# A minibinder against a putative zinc ribbon protein

A phenylalanine stood out on a helix of the target, a putative zinc ribbon domain-containing protein, where several side chains of a 91-residue minibinder gathered around its ring.

Target sequence: MMKICIACGMPMSQAADFPDGDESKDYCVYCARPDGMMQSYPEKLEGTVAFLMRTQGFDEKAAREVAVRTLAQLPAWKAVRSE

Starting binder: QSKLEEIIEAMEVQAKNTEDPELRRKLEEAIEAIKTDPDAHRFAKEWLEKNFPYGVEYIEDPQERKHLKDMMALIVMDEVLRFLKRRKANQ

In silico complex, binder last:
Amino acid sequence: MMKICIACGMPMSQAADFPDGDESKDYCVYCARPDGMMQSYPEKLEGTVAFLMRTQGFDEKAAREVAVRTLAQLPAWKAVRSE
Amino acid sequence: QSKLEEIIEAMEVQAKNTEDPELRRKLEEAIEAIKTDPDAHRFAKEWLEKNFPYGVEYIEDPQERKHLKDMMALIVMDEVLRFLKRRKANQ
């Protein structure tokens, strides 16, 4: 069975999708810090904003609005979405 | 295969495999709407053309390409659900 990253929704089908190939994790390499721990919400939010601006050309305000709403749908971030 | 079809497929993989029942329900609702409701289908297609005109093909790194596609699936899910809510509120 394939895991879905709790922090960004990416299906983790290969060992390379997991931090350091550690398939016991429930978050993916894009949501990990260099030490393998999961990013905080502020870290993930700012990274997602930057990613959308870089890849889709959203301005910062638009990228932030989308990122906040999208992350709020994910298990890792539900408790912080209304903030 | 169209951008919308790729996004639906990504949503389906997420819905099948997520352990979060609320996320699964939302994904399933959005997928059903896009497939069976012409207004939702048109909205999703137009949204992607406006906001995601080049898809993911221009991204050289396959893992980054996959990551963007999977993120766009959640974005489209949320946009479709919000469209449905707005339409219901206007009835």
């Amino acid at each position: 069975m394939m895991k879905i990253c709790i922090a960004c929704g990416m299906p983790m089908s290969q060992a390379a999708d997991f931090p350091d190939g550690d398939e016991s994790k429930d978050y993916c390499v894009y949501c990990a810090r260099p030490d393998g721990m999961m990013q905080s919400y502020p870290e993930k939010l700012e990274g997602t904003v930057a990613f959308l601006m870089r890849t889709q050309g959203f301005d910062e305000k638009a990228a932030r609005e989308v990122a906040v709403r999208t992350l709020a749908q994910l298990p890792a971030w539900k408790a912080v979405r209304s903030e | 295969q169209s951008k919308l079809e790729e996004i639906i497929e990504a949503m389906e993989v997420q819905a099948k495999n997520t352990e979060d029942p609320e996320l699964r329900r939302k994904l399933e609702e959005a997928i059903e709407a896009i497939k069976t409701d012409p207004d939702a289908h048109r909205f999703a297609k137009e949204w992607l053309e406006k906001n995601f005109p080049y898809g993911v093909e221009y991204i050289e790194d396959p893992q980054e390409r996959k990551h963007l596609k999977d993120m766009m699936a959640l974005i489209v899910m949320d946009e479709v659900l919000r469209f449905l809510k707005r339409r219901k509120a206007n009835q």

The binder's fourth helix ran from target Asp17 and Tyr30, past that phenylalanine, Phe51, to Arg69. Its first helix lay against the target's N-terminal loop. Each variant made one or more swaps in the baseline, the best binder up to that point. Every structure and binding outcome here was computed, and nothing was measured.

## The end of helix 4 and the loop before the helix

The first variant changed isoleucine 75 to tyrosine and methionine 77 to leucine. The isoleucine had rested on target Val66 and Thr70, the methionine on Gln73. Carrying both, the binder was predicted to bind far worse than the baseline. Tyr75 left Thr70 and hydrogen-bonded to target Arg69, while Leu77 only grazed Gln73. The ring may have been too bulky, though neither swap was tested alone.

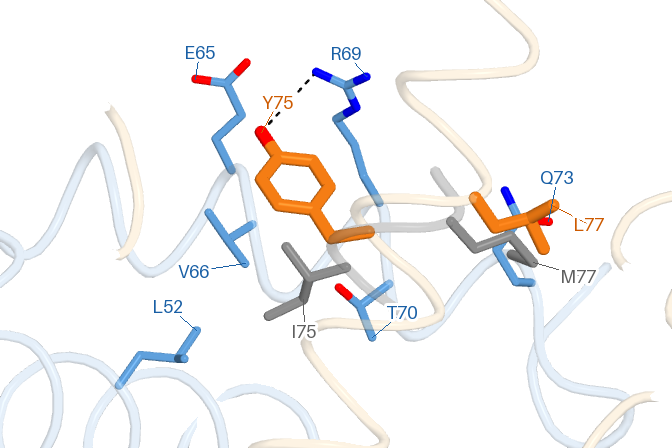
Isoleucine 75 to tyrosine and methionine 77 to leucine near target Val66, Arg69, Thr70 and Gln73, with old side chains gray, new ones orange and target residues blue. Here and below, any dashes link polar atoms that lie close in one sampled model; only those that persist from model to model count as bonds in the text.

Swapping tyrosine 58 to glutamine replaced a hydrogen-bond partner of the target's Thr55 backbone. Once it was introduced, the modelled interaction persisted about unaltered. Gln58 found no lasting contact, but the binder's Ile59 settled against Thr55, perhaps compensating.

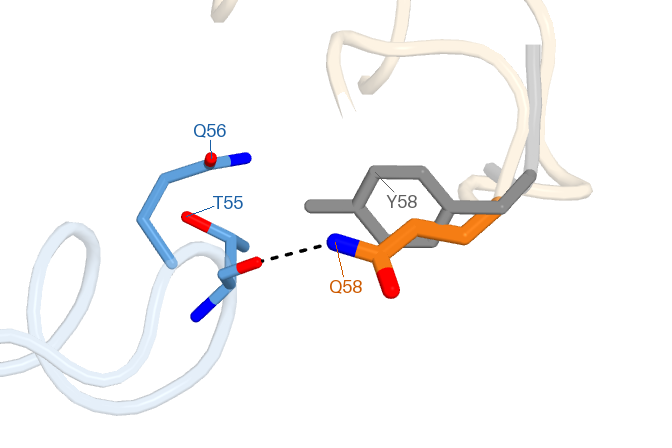
Tyrosine 58 to glutamine beside target Thr55 and Gln56.

Next came tyrosine 58 to leucine, again at the Thr55 bond, with proline 62 to glutamate, at a position without stable target contact. The computed result was essentially no change in binding. Neither new residue engaged the target, suggesting that the tyrosine's bond was dispensable.

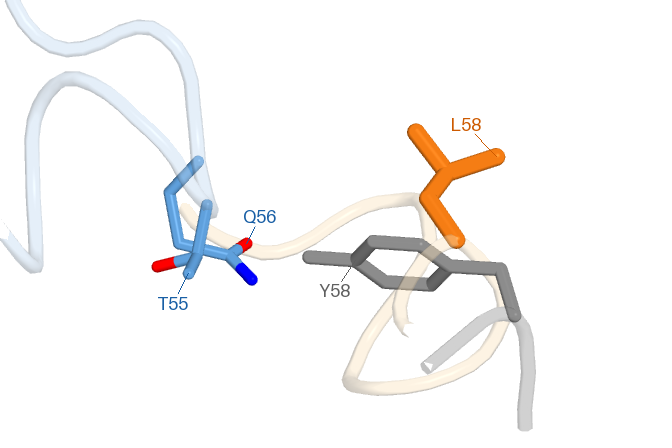
Tyrosine 58 to leucine beside target Thr55 and Gln56.

## The middle of helix 4

One variant combined lysine 66 to arginine with leucine 74 to asparagine. The lysine had hydrogen-bonded to the target's Pro11 backbone, and the leucine had lain against target Thr70 and Leu74. This binder underperformed the baseline in predicted binding. Arg66 formed a salt bridge with target Asp17, while Asn74 traded packing for a hydrogen bond to the target's Cys8 backbone, possibly a poor exchange on a nonpolar patch.

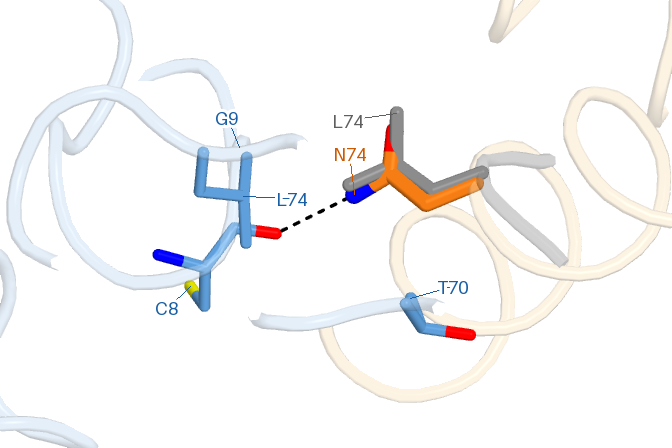
Leucine 74 to asparagine near target Cys8, Thr70 and Leu74.

Tyrosine 58 to glutamine returned alongside histidine 67 to tryptophan. The histidine had nestled among target Cys8, Met10, Tyr30 and Phe51. According to the prediction, the pair made the binder worse at holding the target. Trp67 reached target Thr48 but lost Met10 and Tyr30. Since Gln58 alone had been neutral, the larger ring was the likely cause.

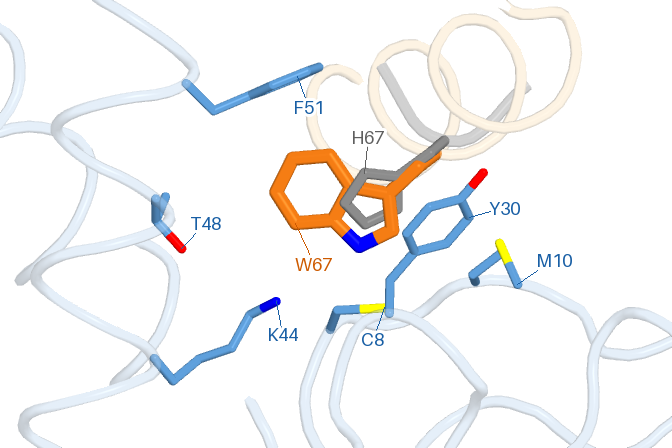
Histidine 67 to tryptophan among target Cys8, Met10, Tyr30, Thr48 and Phe51.

Lysine 66 to arginine was then tried alone, at the bond to the target's Pro11 backbone. With it applied, predicted binding was enhanced, and this variant became the baseline. Arg66 again paired with target Asp17, whose carboxylate probably suited the long, positively charged side chain. That pointed to Asn74 as the liability in the earlier pair.

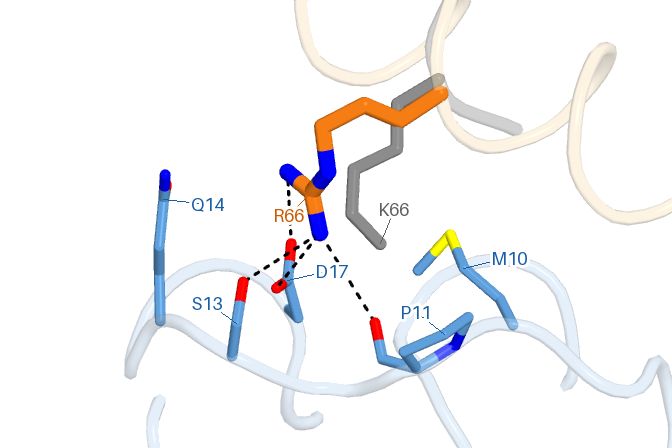
Lysine 66 to arginine near target Pro11 and Asp17.

Glutamine 14 to serine came with leucine 74 to isoleucine. The glutamine had hydrogen-bonded to the target's Gly9 backbone, and the leucine had touched target Thr70 and Leu74. Carrying these, the binder was expected to bind far worse. The shorter Ser14 lost the bond, while Ile74 kept its partners and added target Gln73. Farther off, the binder's Gln63 lost hydrogen bonds to target Ala16 and Asp17. These polar losses may explain the drop, but neither swap could be singled out.

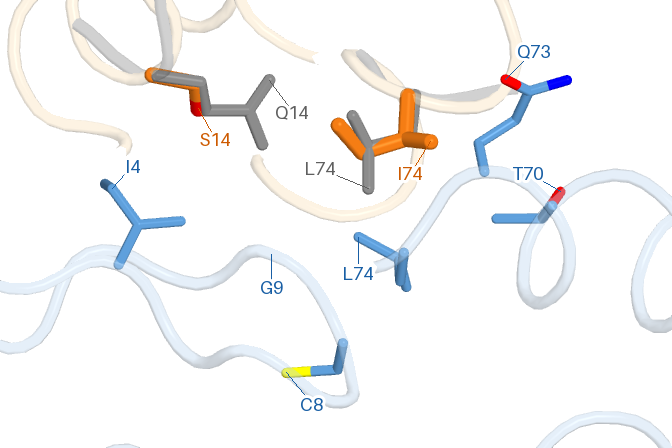
Leucine 74 to isoleucine and glutamine 14 to serine near target Gly9, Thr70 and Leu74.

Another variant changed threonine 18 to valine and histidine 67 to tyrosine. The threonine had brushed target Ile4, and the histidine had occupied the pocket beside Phe51. Once both were introduced, the modelled interaction strengthened, and both were carried forward. Tyr67 kept all the histidine's packing and added a hydrogen bond to target Lys44. Val18 still only brushed Ile4, so the tyrosine was the likelier contributor, although it was not isolated.

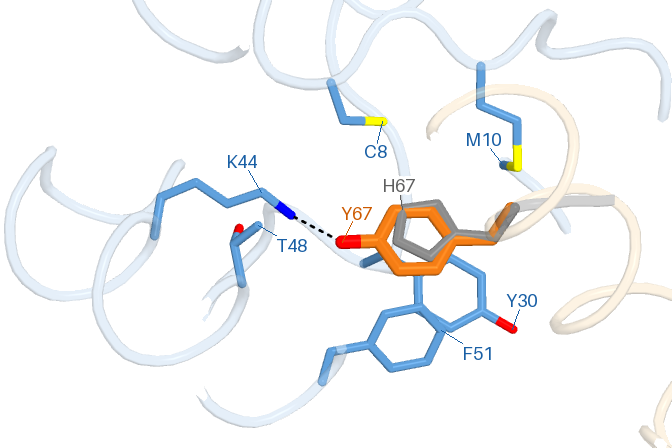
Histidine 67 to tyrosine among target Met10, Tyr30, Lys44 and Phe51.

## Polar side chains along helix 4

Glutamine 63 to lysine replaced a residue that leaned on target Tyr30 and hydrogen-bonded to Asp17 and the Ala16 backbone. The predicted result was weaker binding. Lys63 made neither bond and scarcely reached Tyr30, and the binder's Glu64 lost its backbone hydrogen bond to Tyr30. A positive charge apparently could not replace an amide, which both donates and accepts hydrogen bonds.

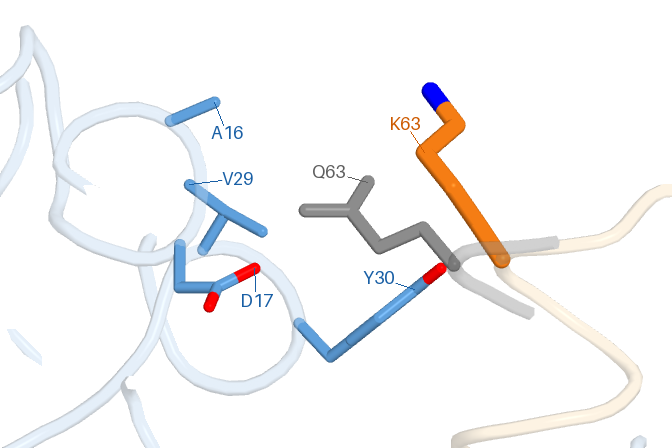
Glutamine 63 to lysine near target Ala16, Asp17 and Tyr30.

Arginine 66 to leucine was paired with arginine 82 to aspartate. The former arginine had bridged to target Asp17, and the latter had lain against target Arg69 despite their like charges. This variant fell short of the baseline in computed binding. Leu66 touched target Met10, and Asp82 hardly met Arg69. Any relief from repulsion seemingly failed to repay the lost salt bridge.

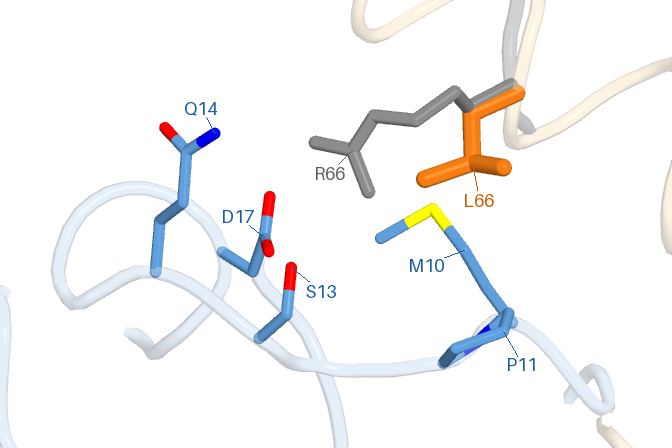
Arginine 66 to leucine near target Met10 and Asp17.

Aspartate 70 to alanine shortened a side chain lying over target Met10 and Pro11. By the prediction, the binder was about as good at holding the target, and the swap was not kept. Ala70 retained Met10, suggesting that the carboxylate had added little.

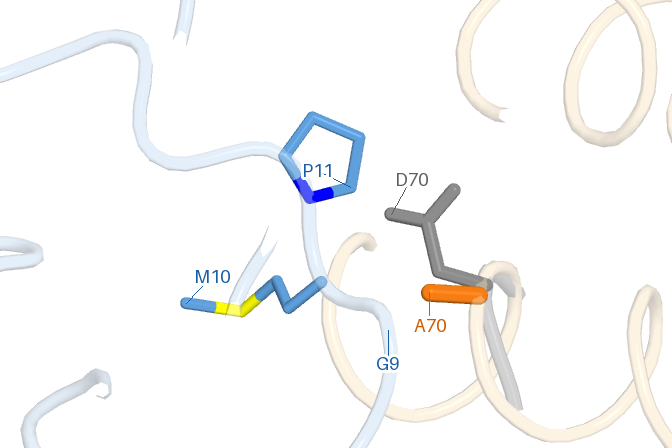
Aspartate 70 to alanine beside target Met10 and Pro11.

## The Tyr30 pocket and the flanking contacts

Tyrosine 58 to valine accompanied tyrosine 67 to methionine. In this baseline, Tyr58 hydrogen-bonded to target Thr55 and Gln56, while Tyr67 filled the pocket and reached target Lys44. With both swaps applied, predicted binding was greatly reduced. Val58 lost contact, and Met67 held only target Tyr30. The binder's Gln63 and Glu64 also lost hydrogen bonds, so the ring at 67 may have braced its neighbours.

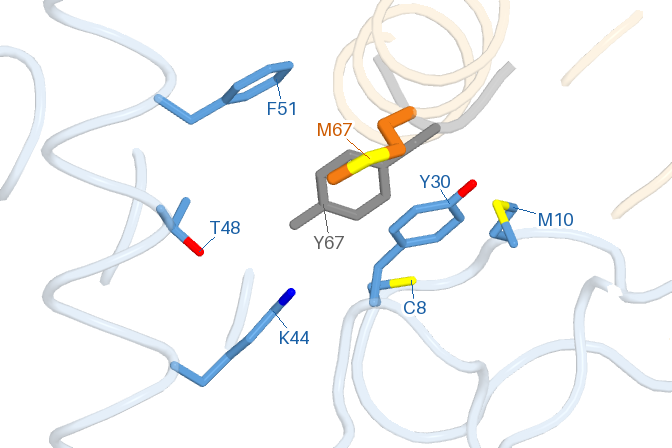
Tyrosine 67 to methionine among target Met10, Tyr30, Lys44 and Phe51.

Asparagine 17 to valine and methionine 77 to threonine followed. The asparagine had touched target Met2 and Ile4, the methionine Gln73. Carrying them, the binder was predicted to bind much like the baseline, which stayed in place. Val17 kept both partners. Thr77 only skimmed Gln73, and the binder's Lys26 and Asp78 lost their hydrogen bonds to it, so Gln73 appeared to be a minor anchor.

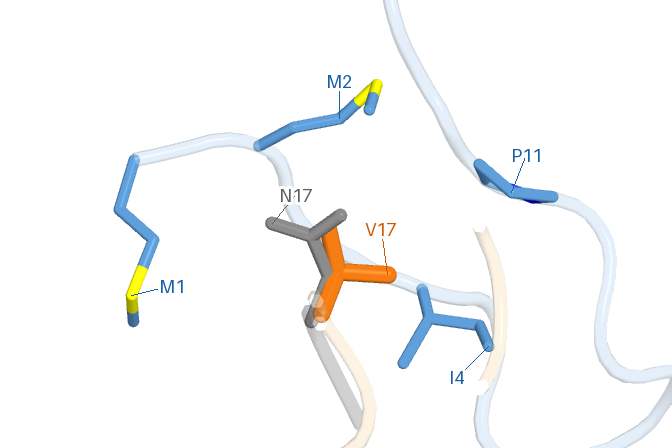
Asparagine 17 to valine beside target Met2 and Ile4.

Tyrosine 58 to leucine and tyrosine 67 to arginine replaced the rings at target Thr55 and in the pocket. Once they were introduced, the computed interaction weakened. Leu58 made no lasting contact, and Arg67 kept target Tyr30 and Phe51 but lost Cys8, Met10 and Lys44. Leu58 had been tolerated earlier, which suggested that a flexible cation was ill suited to a largely nonpolar pocket edged by a lysine.

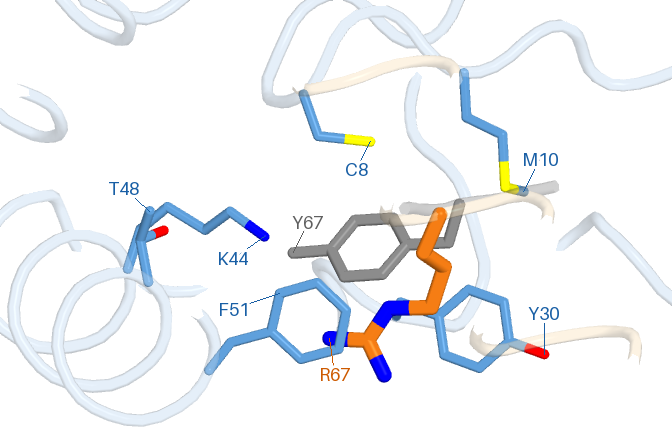
Tyrosine 67 to arginine among target Tyr30, Lys44 and Phe51.

Asparagine 51 to isoleucine was combined with glutamine 63 to valine. The asparagine had grazed target Gln56 and Phe58, and the glutamine had bonded to Ala16 and Asp17. The modelled result was a large loss of binding. Ile51 rested on Phe58, but Val63 kept only target Tyr30, and the binder's Tyr67 slipped off Met10 and Tyr30. Removing the amide may have unsettled the pocket too.

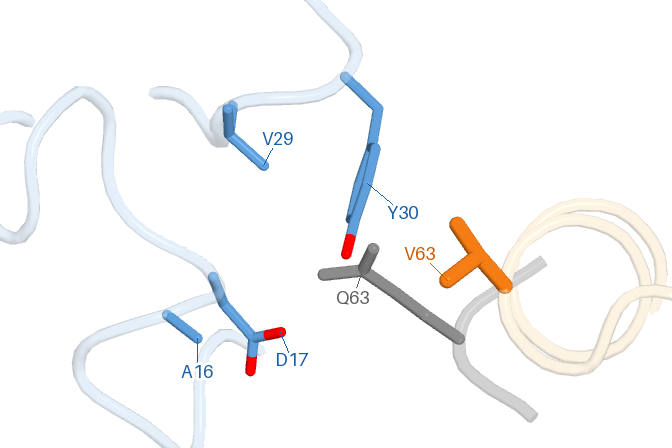
Glutamine 63 to valine near target Ala16, Asp17 and Tyr30.

Tyrosine 67 to isoleucine changed only the pocket residue that bonded to target Lys44. This binder trailed the baseline in predicted binding. Ile67 touched just Tyr30 and Phe51, and the binder's Gln63 lost its bonds to target Ala16 and Asp17. Hydrophobicity without the tyrosine's reach and hydroxyl was apparently insufficient.

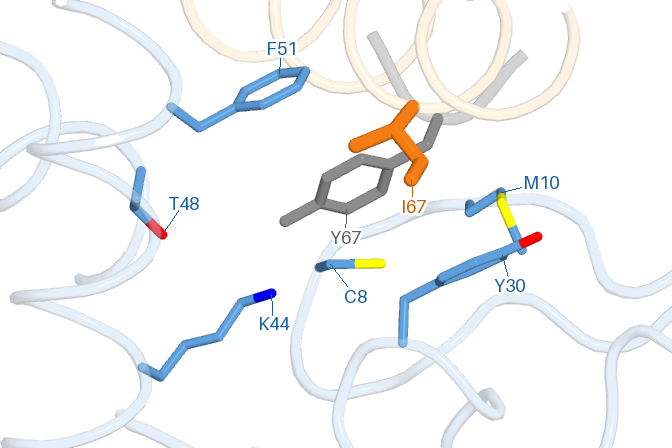
Tyrosine 67 to isoleucine among target Cys8, Met10, Tyr30, Lys44 and Phe51.

Tryptophan 47 to tyrosine came with tyrosine 58 to serine. The tryptophan had made no stable target contact, while Tyr58 had bonded to target Thr55 and Gln56. According to the prediction, the pair made the binder better at holding the target, and it became the baseline. Tyr47 lightly touched target Val66, as Ser58 did Thr55 and Gln56. Elsewhere, the binder's Tyr54 met Gln56, and its Gln63 and Glu64 gained contacts with target Tyr30. The swapped residues' own contacts did not explain the gain, which may have come from a subtle reseating.

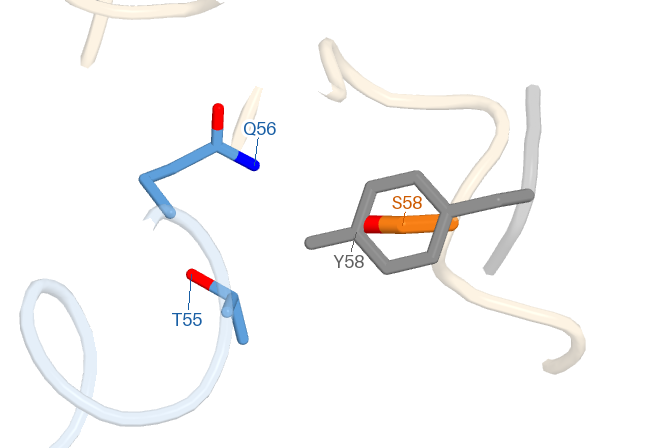
Tyrosine 58 to serine beside target Thr55 and Gln56.

Asparagine 17 to methionine was paired with glutamine 63 to phenylalanine. The asparagine had lain on target Met2 and Ile4, and the glutamine had hydrogen-bonded to Ala16, Asp17 and Tyr30. With both applied, expected binding was reduced. Met17 added target Met1, and Phe63 lay against target Met10, Val29 and Tyr30. As with lysine and valine here, the amide's bonds and the binder's Glu64 backbone bond disappeared, and extra packing seemingly could not compensate.

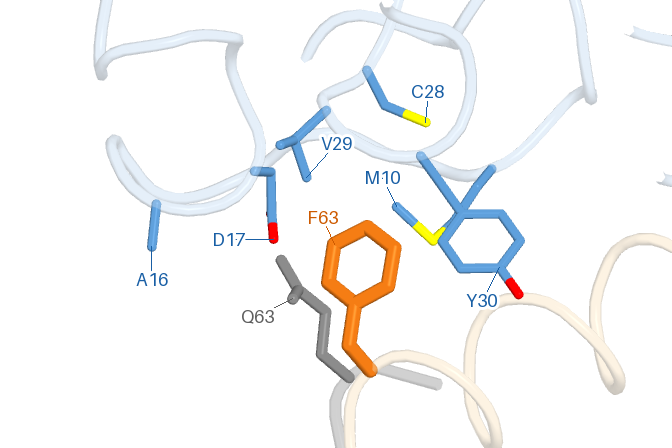
Glutamine 63 to phenylalanine near target Met10, Asp17, Val29 and Tyr30.

## The whole interface

The best design carried threonine 18 to valine, tryptophan 47 to tyrosine, tyrosine 58 to serine, lysine 66 to arginine and histidine 67 to tyrosine. It was predicted to bind far better than the starting binder, with a confidently modelled interface.

Final binder: QSKLEEIIEAMEVQAKNVEDPELRRKLEEAIEAIKTDPDAHRFAKEYLEKNFPYGVESIEDPQERRYLKDMMALIVMDEVLRFLKRRKANQ

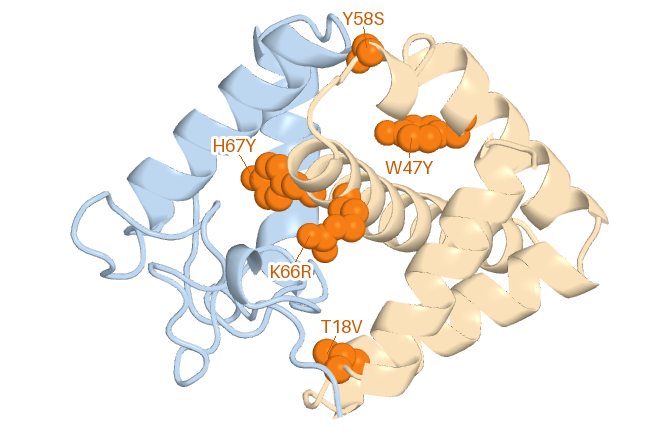
The final complex, with the target pale blue, the binder pale orange and side chains that differ from the start as orange spheres.

The predictions favored an interface carried by the binder's fourth helix. They preferred tyrosine at 67 to fill the target's Cys8, Met10, Tyr30 and Phe51 pocket and reach Lys44, with glutamine at 63 and arginine at 66 to engage target Asp17. The binder's Glu64, Leu68 and Met71 also surrounded Phe51 but were never varied. Keeping the binder's aliphatic Leu74 and Ile75 and its hydrogen-bonding Gln14 looked advisable, though that evidence came only from paired swaps.

Binder positions 17, 58 and 70 tolerated change. The predictions disfavored variants with an oversized ring or a nonaromatic residue at 67, lysine or a hydrophobic residue at 63, leucine at 66, asparagine or isoleucine at 74, or tyrosine at 75.